# Tuning a nanobody against a SecDF P1 head subdomain protein

The target was a SecDF P1 head subdomain domain-containing protein from Actinomycetes bacterium.

Target sequence: MKPTLRNSLSGTLLALSLASCGFGDVAQSSSEDVIEFRQVLSVATAQTTIEAFGQEFKDIDCRNPPTDFEPPIDLIGCSRDENEIYLLGVSELDGNAIDRTKPSTDATAGRQWFVEIDFDDFGTKKFAEFTARVTSLPTPMNQIAITSGNLVITAPSINEAITGGSAQITGNFTLQEASDLSRAIKDRSAIPAFLRWRE

Starting nanobody, numbered sequentially along the chain: QVQLQESGGGLVQSGGSLRLSCAASRNSSRLFLMGWYRQAPGNQRELVASIDIGGITAYVDSVKGRFTISRDIAENTVYLQMNSLNPEDTAVYYCKGYSVRGFILNSYWGKGTQVTVSS

Co-folded model of the target and the binder:
Amino acid sequence: MKPTLRNSLSGTLLALSLASCGFGDVAQSSSEDVIEFRQVLSVATAQTTIEAFGQEFKDIDCRNPPTDFEPPIDLIGCSRDENEIYLLGVSELDGNAIDRTKPSTDATAGRQWFVEIDFDDFGTKKFAEFTARVTSLPTPMNQIAITSGNLVITAPSINEAITGGSAQITGNFTLQEASDLSRAIKDRSAIPAFLRWRE
Amino acid sequence: QVQLQESGGGLVQSGGSLRLSCAASRNSSRLFLMGWYRQAPGNQRELVASIDIGGITAYVDSVKGRFTISRDIAENTVYLQMNSLNPEDTAVYYCKGYSVRGFILNSYWGKGTQVTVSS
């Protein structure tokens, strides 16, 4: 049986904020509803995480990320299939800088749908600067992760500065999945369930 | 709490060398990804070089071949050997380190050390 109050967290528990202060509560809710663009600092497979990063990483559980921390600047992220663990830099650009989104496909390559995004003028400048800075770095520091909280949706390598203000979010989506993700990004709302870890 | 202490900055002639050091407090959490950043007046702080716990290094193109990052894991210390310095290297150099707690990367900055390269 589902309690009727679990969805009353809009804007946070009332007391909040007054109390805890609600700072963390508000920030947590907002950051999960907006995708973010973060430089990859390092990456390892789940099988090699201890060898690559050390014993401190032995207990990472991608299915149970913490939900009640102060907004961190840098994060550990996990790919959707849990096969990669990412060390991520600060959010340098987020979905508030996105002007338009739409689902799109390469019809000649079958039915792989992706989401096209177009940044506003501020986002275009910031993304150009960001891509110009990271493209000259060695792998994996030349990758930019697109994230929702600790979830890494995709983390493409950047081969040249991107000055045109457009990017693609790939992931073998169906039309419906790409449409749902595009709408969530446009509306600054929670990402669709098909991207979230179940449970 | 981790505290980072830089040393080794100063004034040097163009073409000269400096070696920067950054030590973490002795009982701090192990730092697994450490690096040097620099900030010239009016600019944003930018990465210069990094090194992870396995010894993998990364450098920005402008310092490649001139700067070498290294670390002493046992002493929680990172070094930056800076050779063939030119006036464009003038900046405050900051040490940054990372530790992990759950899913959170905690980062720590040093206070910075001034490097000034005269022509």
């Amino acid at each position: 049986m589902k309690p009727t109050l679990r969805n009353s967290l809009s804007g946070t528990l009332l007391a909040l904020s007054l109390a805890s202060c609600g700072f963390g509560d508000v920030a947590q809710s907002s950051s999960e509803d907006v995708i973010e663009f973060r430089q990859v600092l390092s990456v390892a497979t789940a099988q090699t995480t201890i060898e690559a990063f050390g014993q401190e990483f032995k207990d990472i559980d991608c299915r149970n990320p913490p939900t009640d921390f102060e907004p961190p600047i840098d994060l550990i992220g996990c790919s959707r299939d849990e096969n990669e663990i990412y060390l991520l830099g600060v959010s340098e650009l987020d979905g508030n800088a996105i002007d338009r989104t739409k689902p799109s496909t390469d019809a000649t390559a079958g039915r792989q749908w992706f989401v096209e995004i177009d940044f506003d003028d501020f986002g275009t400048k910031k993304f150009a600067e960001f891509t110009a800075r990271v493209t000259s770095l060695p792998t994996p520091m030349n990758q930019i992760a697109i994230t929702s909280g600790n979830l890494v949706i995709t983390a493409p390598s950047i081969n040249e500065a991107i000055t045109g203000g457009s990017a693609q979010i790939t992931g073998n989506f169906t039309l419906q999945e790409a449409s749902d993700l595009s709408r969530a990004i446009k509306d600054r709302s929670a990402i669709p369930a098909f991207l979230r870890w179940r449970e | 709490q981790v505290q980072l202490q830089e040393s080794g900055g100063g004034l040097v002639q163009s073409g000269g060398s400096l070696r920067l050091s950054c030590a973490a407090s002795r009982n701090s959490s192990r730092l697994f990804l450490m690096g040097w950043y620099r900030q010239a007046p009016g600019n944003q702080r930018e990465l210069v070089a990094s090194i992870d716990i396995g010894g993998i290094t990364a450098y920005v193109d402008s310092v490649k071949g001139r700067f070498t990052i290294s670390r002493d894991i046992a002493e929680n210390t990172v070094y930056l050997q800076m050779n063939s310095l030119n006036p464009e290297d003038t900046a405050v150099y900051y040490c940054k380190g990372y530790s992990v707690r759950g899913f959170i990367l905690n980062s720590y900055w040093g206070k910075g050390t001034q490097v000034t390269v005269s022509s």

All structures and binding effects described here were predicted from computer models of the interface, and none was measured.

## Design 1: Gly102 to Val

Our calculations indicated that mutating Gly102 to Val strongly disfavored complex formation. This glycine, in the binder's CDR3 loop, had only brushed target Ile60 and Ile76, yet with valine no reliable complex could be modelled. Glycine can adopt backbone angles that other residues cannot, so the loop may have needed its flexibility or simply its small size. The starting design remained the current lead.

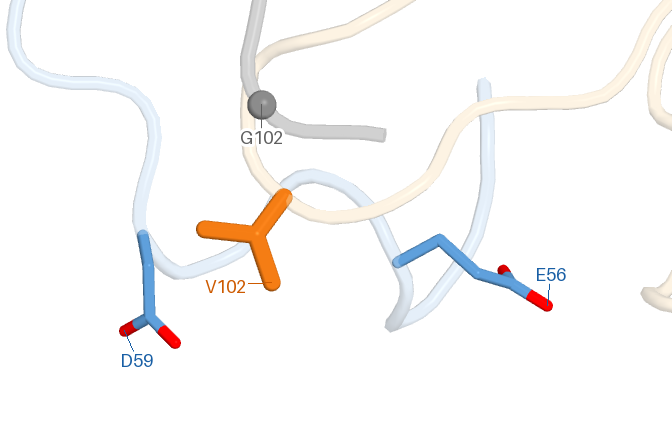
Gly102 to Val, laid onto the earlier pose near target Glu56 and Asp59, with the old side chain gray, the new one orange and target residues blue. These views use one predicted model apiece and draw its polar contacts as dashes; some don't hold up in repeat predictions, and the text doesn't count them.

## Design 2: Ile104 to Val

The next mutation was Ile104 to Val, in CDR3, and the predicted hold on the target was about the same. Isoleucine had rested against target Phe69, whereas valine, one carbon smaller, made no consistent contact. That hydrophobic contact apparently contributed little, and the mutation was not kept.

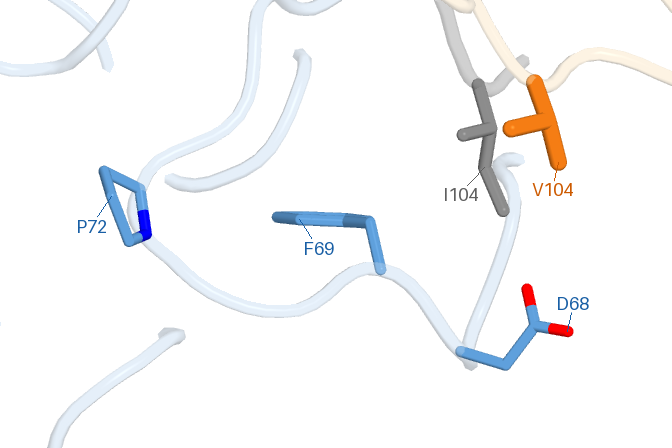
Ile104 to Val, shown with target Asp68, Phe69 and Pro72.

## Design 3: Tyr98 to Glu

The binder was altered by mutating Tyr98 to Glu, which greatly loosened its predicted grip. The CDR3 tyrosine had lain against target Leu41 and Asp74, and the variant had no dependable binding pose. Glutamate removed a broad ring and brought a negative charge toward an aspartate, either of which could have been costly.

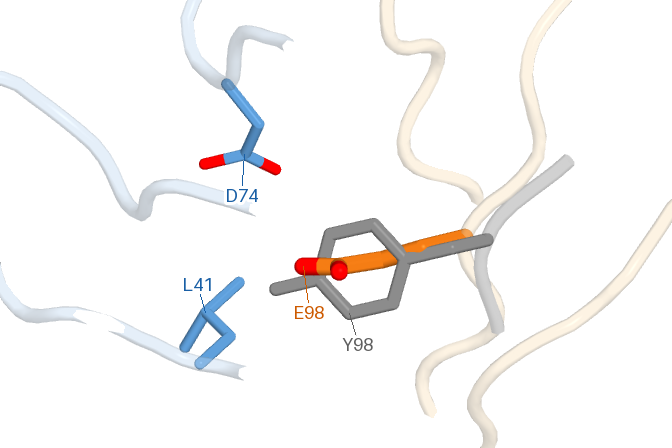
Tyr98 to Glu, laid onto the earlier pose beside target Leu41 and Asp74.

## Design 4: Tyr98 to Lys

Grafting Tyr98 to Lys onto the current lead sharply weakened its modelled grip. A positive charge might in principle have paired with target Asp74, but again no convincing complex emerged. Since both charges fared badly, the likelier cause was the loss of tyrosine's ring against target Leu41.

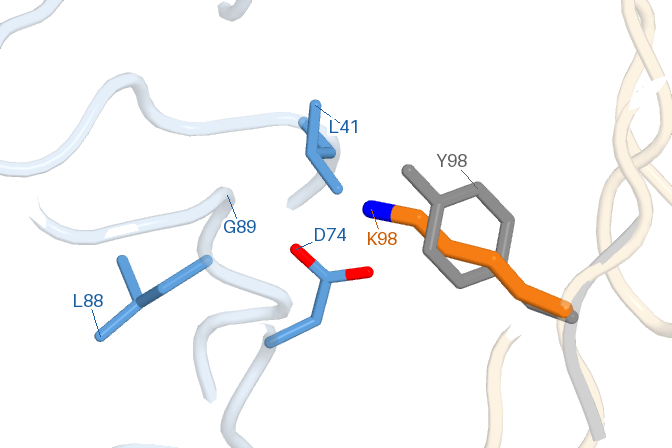
Tyr98 to Lys, laid onto the earlier pose with target Leu41, Asp74, Leu88 and Gly89.

## Design 5: Val100 to Leu

There was reason to expect that Val100 to Leu made binding stronger. Both versions of this CDR3 residue touched target Glu56, Phe57 and Ile76, so a change of partners did not explain the gain. The longer leucine may have filled the largely hydrophobic space between them more completely. This design became the current lead.

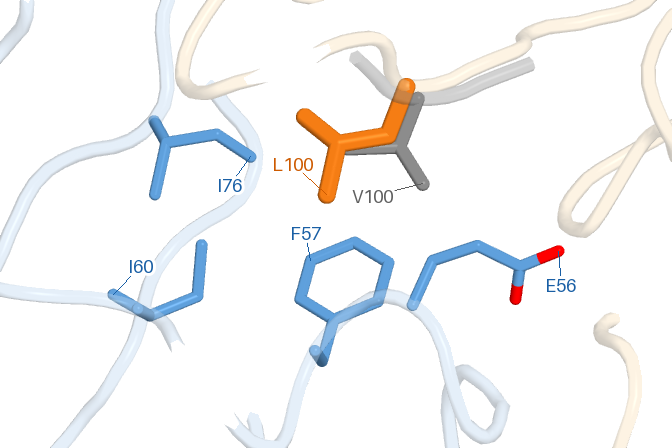
Val100 to Leu, shown with target Glu56, Phe57, Ile60 and Ile76.

## Design 6: Ile53 to Leu

In the calculations, Ile53 to Leu strongly disfavored association with the target. The binder's Ile53, in CDR2, had sat against target Phe53 and Gly54, and with leucine the model could not place the binder reliably. The two side chains are equal in size and similarly hydrophobic, but isoleucine branches closer to the backbone, which suggested that shape mattered here.

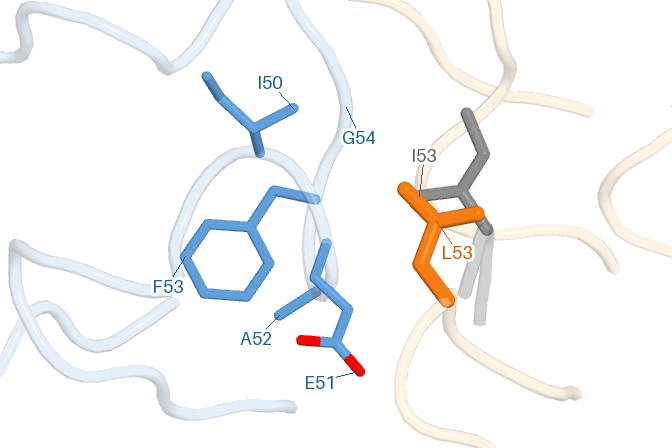
Ile53 to Leu in the binder, shown with the target stretch from Ile50 to Gly54.

## Design 7: Tyr98 to Ile

With Tyr98 mutated to Ile, the predicted hold on the target was much looser. Tyrosine contacted target Leu41 in the current lead, and a hydrophobic replacement could plausibly have done likewise, but the bound arrangement became uncertain. Hydrophobicity alone seemed unable to stand in for the ring's reach and flat shape.

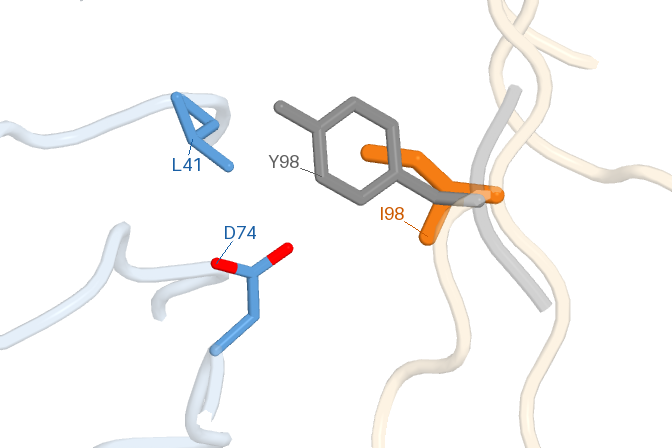
Tyr98 to Ile, shown with target Leu41 and Asp74.

## Design 8: Phe103 to Trp

Mutating Phe103 to Trp tightened the binder's computed grip. This CDR3 phenylalanine had nestled among target Ile60, Asp61, Pro65, Pro66, Ile76 and Asn150. In this model tryptophan kept all but Asn150 and also reached Cys78, while binder Ile104 lost touch with target Phe69.

Aromatic rings often stack well against prolines, and the larger indole may have covered this patch better, although the contacts changed too little to establish that. The design became the current lead, carrying Leu100 and Trp103.

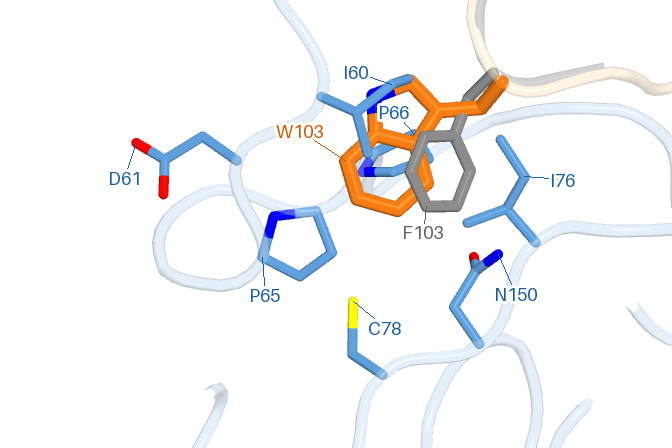
Phe103 to Trp, shown with target Ile60, Asp61, Pro65, Pro66, Ile76, Cys78 and Asn150.

## Design 9: Ala58 to Gly

Adding Ala58 to Gly to the current lead left its predicted grip essentially unchanged. The methyl group of this CDR2 alanine had met target Pro138, which glycine only grazed. Elsewhere, binder Leu33 gained contact with target Leu41. The methyl group appeared dispensable, but removing it brought no clear benefit, so alanine stayed.

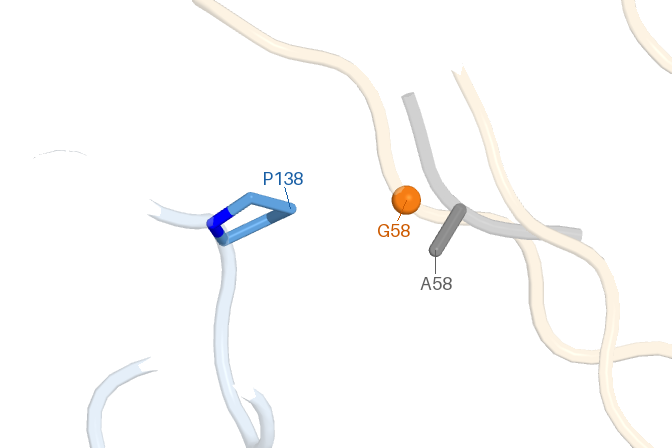
Ala58 to Gly, shown with target Pro138.

## Design 10: Leu105 to Asp

Leu105 to Asp was expected to make binding far weaker. The CDR3 leucine had been tucked against target Asp74, Leu75, Ile76 and Leu87, and the variant yielded no trustworthy pose. Aspartate probably suited this mostly nonpolar surface poorly, since burying a charge means stripping away its water, and nearby Asp74 could have added repulsion.

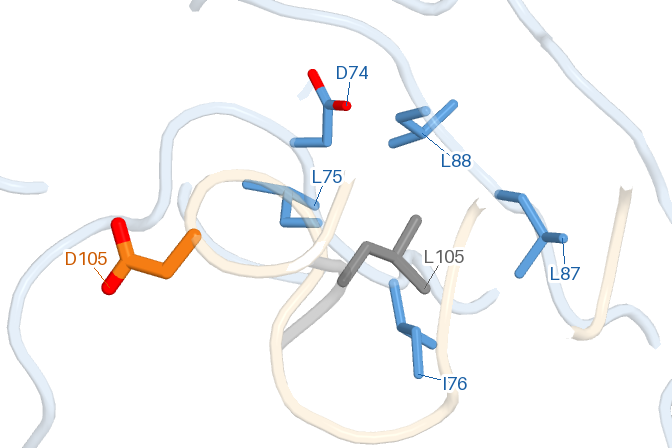
Leu105 to Asp, laid onto the earlier pose with target Asp74, Leu75, Ile76, Leu87 and Leu88.

## Design 11: Trp103 to Tyr

Our calculations indicated that Trp103 to Tyr strongly disfavored complex formation. Tryptophan had spanned target Ile60, Asp61, Pro65, Pro66, Ile76 and Cys78, whereas tyrosine gave no well-defined complex. Phenylalanine had been accommodated here, so a smaller ring was an incomplete explanation. Tyrosine's hydroxyl may have fitted badly when the ring occupied the same site.

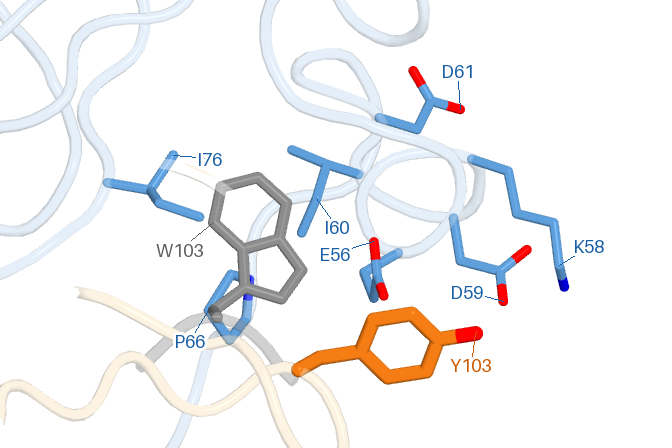
Trp103 to Tyr, laid onto the earlier pose with target residues including Ile60, Asp61, Pro66 and Ile76.

## Design 12: Trp103 to Glu

When Trp103 was mutated to Glu, the predicted hold was about as tight as before. Glutamate gave up the indole's contacts and instead formed a backbone-to-backbone hydrogen bond with target Thr67. Binder Leu100 lost target Ile60 and Ile76. Meanwhile, binder Asp52 met target Ala52, binder Gly54 made a backbone hydrogen bond with target Glu51, and binder Tyr98 touched target Asp74.

Such scattered changes suggested a shifted pose whose new contacts offset the losses, so the result did not show that glutamate suited tryptophan's site. The current lead kept Trp103.

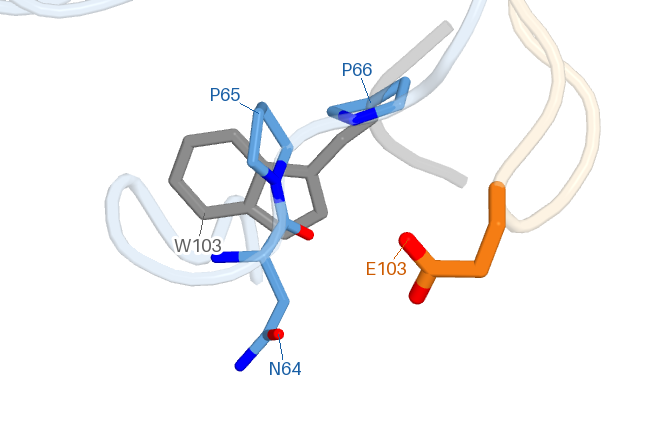
Trp103 to Glu, with the old binder laid onto the new pose near target Asn64, Pro65 and Pro66.

## Design 13: Phe32 to Ile

The binder was altered by mutating Phe32 to Ile, and its predicted grip tightened greatly. In CDR1, phenylalanine had contacted target Phe53, Phe57 and Leu87. Isoleucine retained these and added Glu56. Binder Arg30 also gained target Phe53 and binder Leu33 gained target Leu41 and Ser42, although binder Leu100 lost target Glu56 and Ile60.

The more compact hydrophobic side chain may have let CDR1 as a whole settle closer to the target. This design became the current lead, carrying Ile32, Leu100 and Trp103.

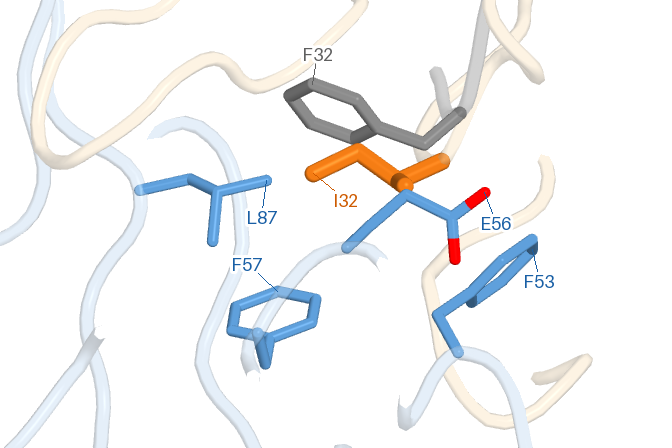
Phe32 to Ile, shown with target Phe53, Glu56, Phe57 and Leu87.

## Design 14: Arg30 to Ile

Introducing Arg30 to Ile into the current lead loosened its modelled grip. The CDR1 arginine had lain along target Phe53 and Glu56 and formed a salt bridge with the latter. Isoleucine only skimmed Glu56, and binder Ile53 lost target Thr49 and Phe57. Arginine probably helped in two ways, with its long chain covering surface and its positive tip pairing with the acid.

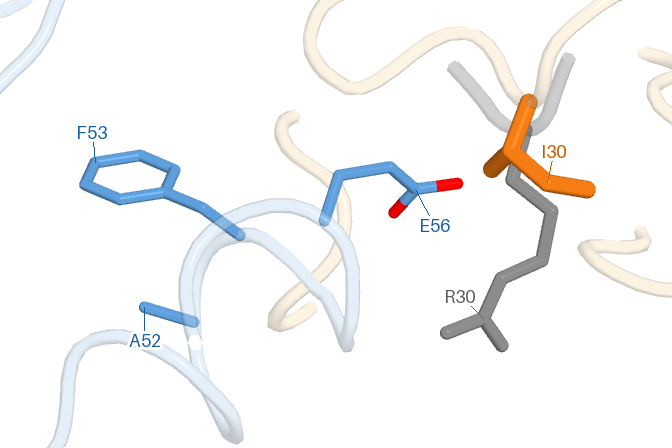
Arg30 to Ile, shown with target Ala52, Phe53 and Glu56.

## Design 15: Leu105 to Asn

There was reason to expect much weaker binding from Leu105 to Asn. Asparagine preserved the backbone hydrogen bond and contact with target Asp74 but lost Leu75, Ile76 and Leu87. Binder Arg30 and Ile32 also lost contact with target Phe53, and new contacts from binder Gly54 and Trp103 did not compensate. Because neutral asparagine fared badly as aspartate had, the position seemed to depend on hydrophobic packing.

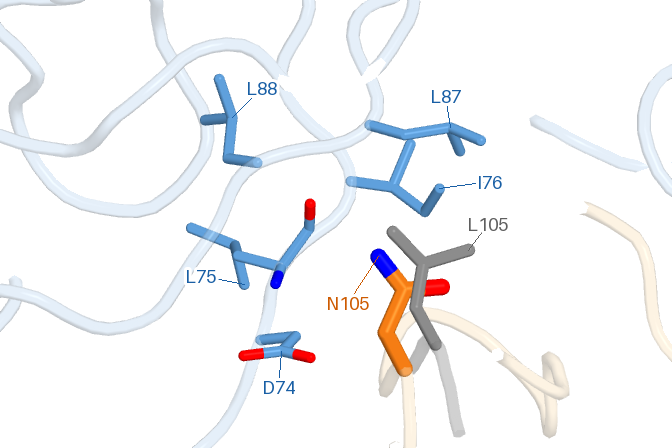
Leu105 to Asn, shown with target Asp74, Leu75, Ile76, Leu87 and Leu88.

## Design 16: Ile32 to His

By our calculations, Ile32 to His strongly disfavored the complex. Histidine still touched target Glu56 and Phe57 but no longer Phe53 or Leu87. Binder Leu100 regained target Glu56, while binder Arg30 lost its packing against target Phe53 and Glu56, and binder Ile53 lost target Ala44. A polar ring was probably a poor match for this hydrophobic cluster.

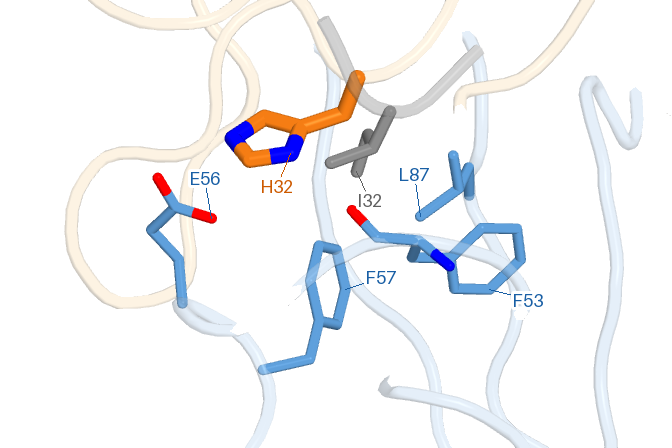
Ile32 to His, shown with target Phe53, Glu56, Phe57 and Leu87.

## Design 17: Tyr98 to Val

For Tyr98 to Val, the predicted effect was a looser hold on the target. Valine made no lasting contact where tyrosine had reached target Leu41, consistent with a need for the larger ring. The contacts did not explain why this penalty was milder than isoleucine's, which had been assessed in an earlier lead.

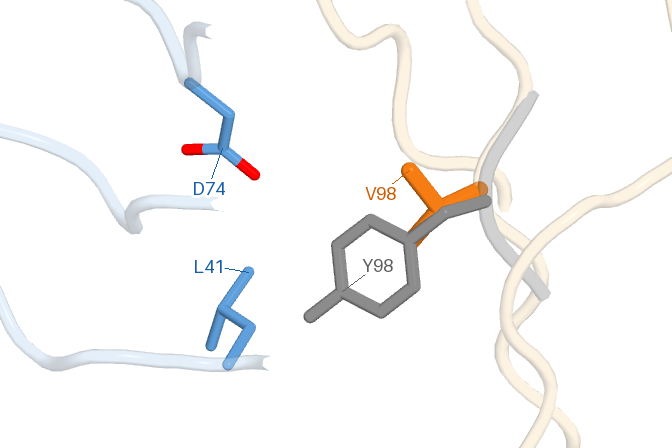
Tyr98 to Val, shown with target Leu41 and Asp74.

## Design 18: Ile32 to Asp

Mutating Ile32 to Asp greatly loosened the binder's computed grip. Isoleucine's contacts with target Phe53, Glu56, Phe57 and Leu87 gave way to a model with no credible binding pose. As with histidine, polarity was the likely problem, perhaps compounded by placing a negative charge next to Glu56.

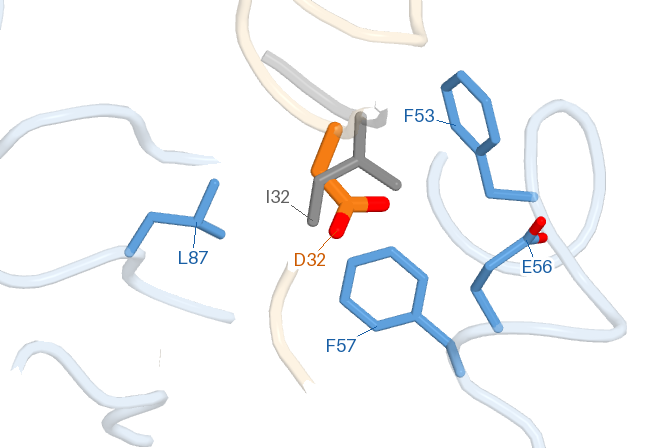
Ile32 to Asp, laid onto the earlier pose with target Phe53, Glu56, Phe57 and Leu87.

## The final design and what the target favors

The best design overall was Design 13, which combined Phe32 to Ile, Val100 to Leu and Phe103 to Trp. It was predicted to bind far more strongly than the starting nanobody, and its interface was modelled with confidence.

Final sequence: QVQLQESGGGLVQSGGSLRLSCAASRNSSRLILMGWYRQAPGNQRELVASIDIGGITAYVDSVKGRFTISRDIAENTVYLQMNSLNPEDTAVYYCKGYSLRGWILNSYWGKGTQVTVSS

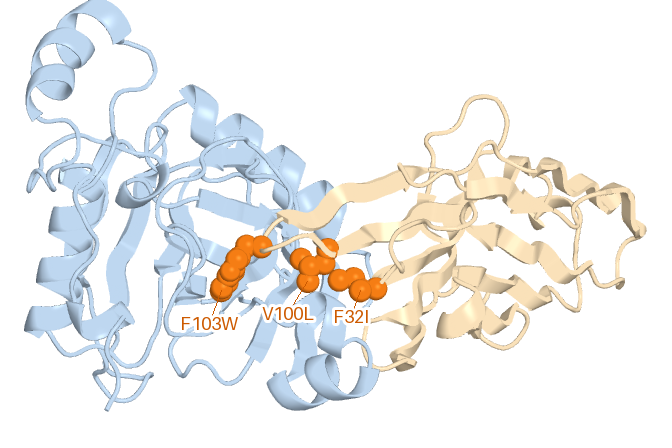
The whole final complex, with the target pale blue, the binder pale orange and side chains that differ from the start as orange spheres.

The predictions favored closely fitted hydrophobic side chains against the target surface formed by Phe53, Phe57, Ile76 and Leu87. On the binder, that meant isoleucine at positions 32 and 53 and leucine at 100 and 105. Tryptophan was preferred at 103, against target Ile60, Pro65 and Pro66, although glutamate did about as well with different contacts. The models also favored keeping binder Tyr98 against target Leu41, Arg30 paired with target Glu56, and glycine at 102. Binder positions 58 and 104 tolerated trimming.

The predictions argued against polar or charged residues at binder positions 32 and 105, and against every tested replacement of Tyr98. They also cautioned against assuming that similar residues were interchangeable, since leucine at 53 and tyrosine at 103 both carried large computed penalties.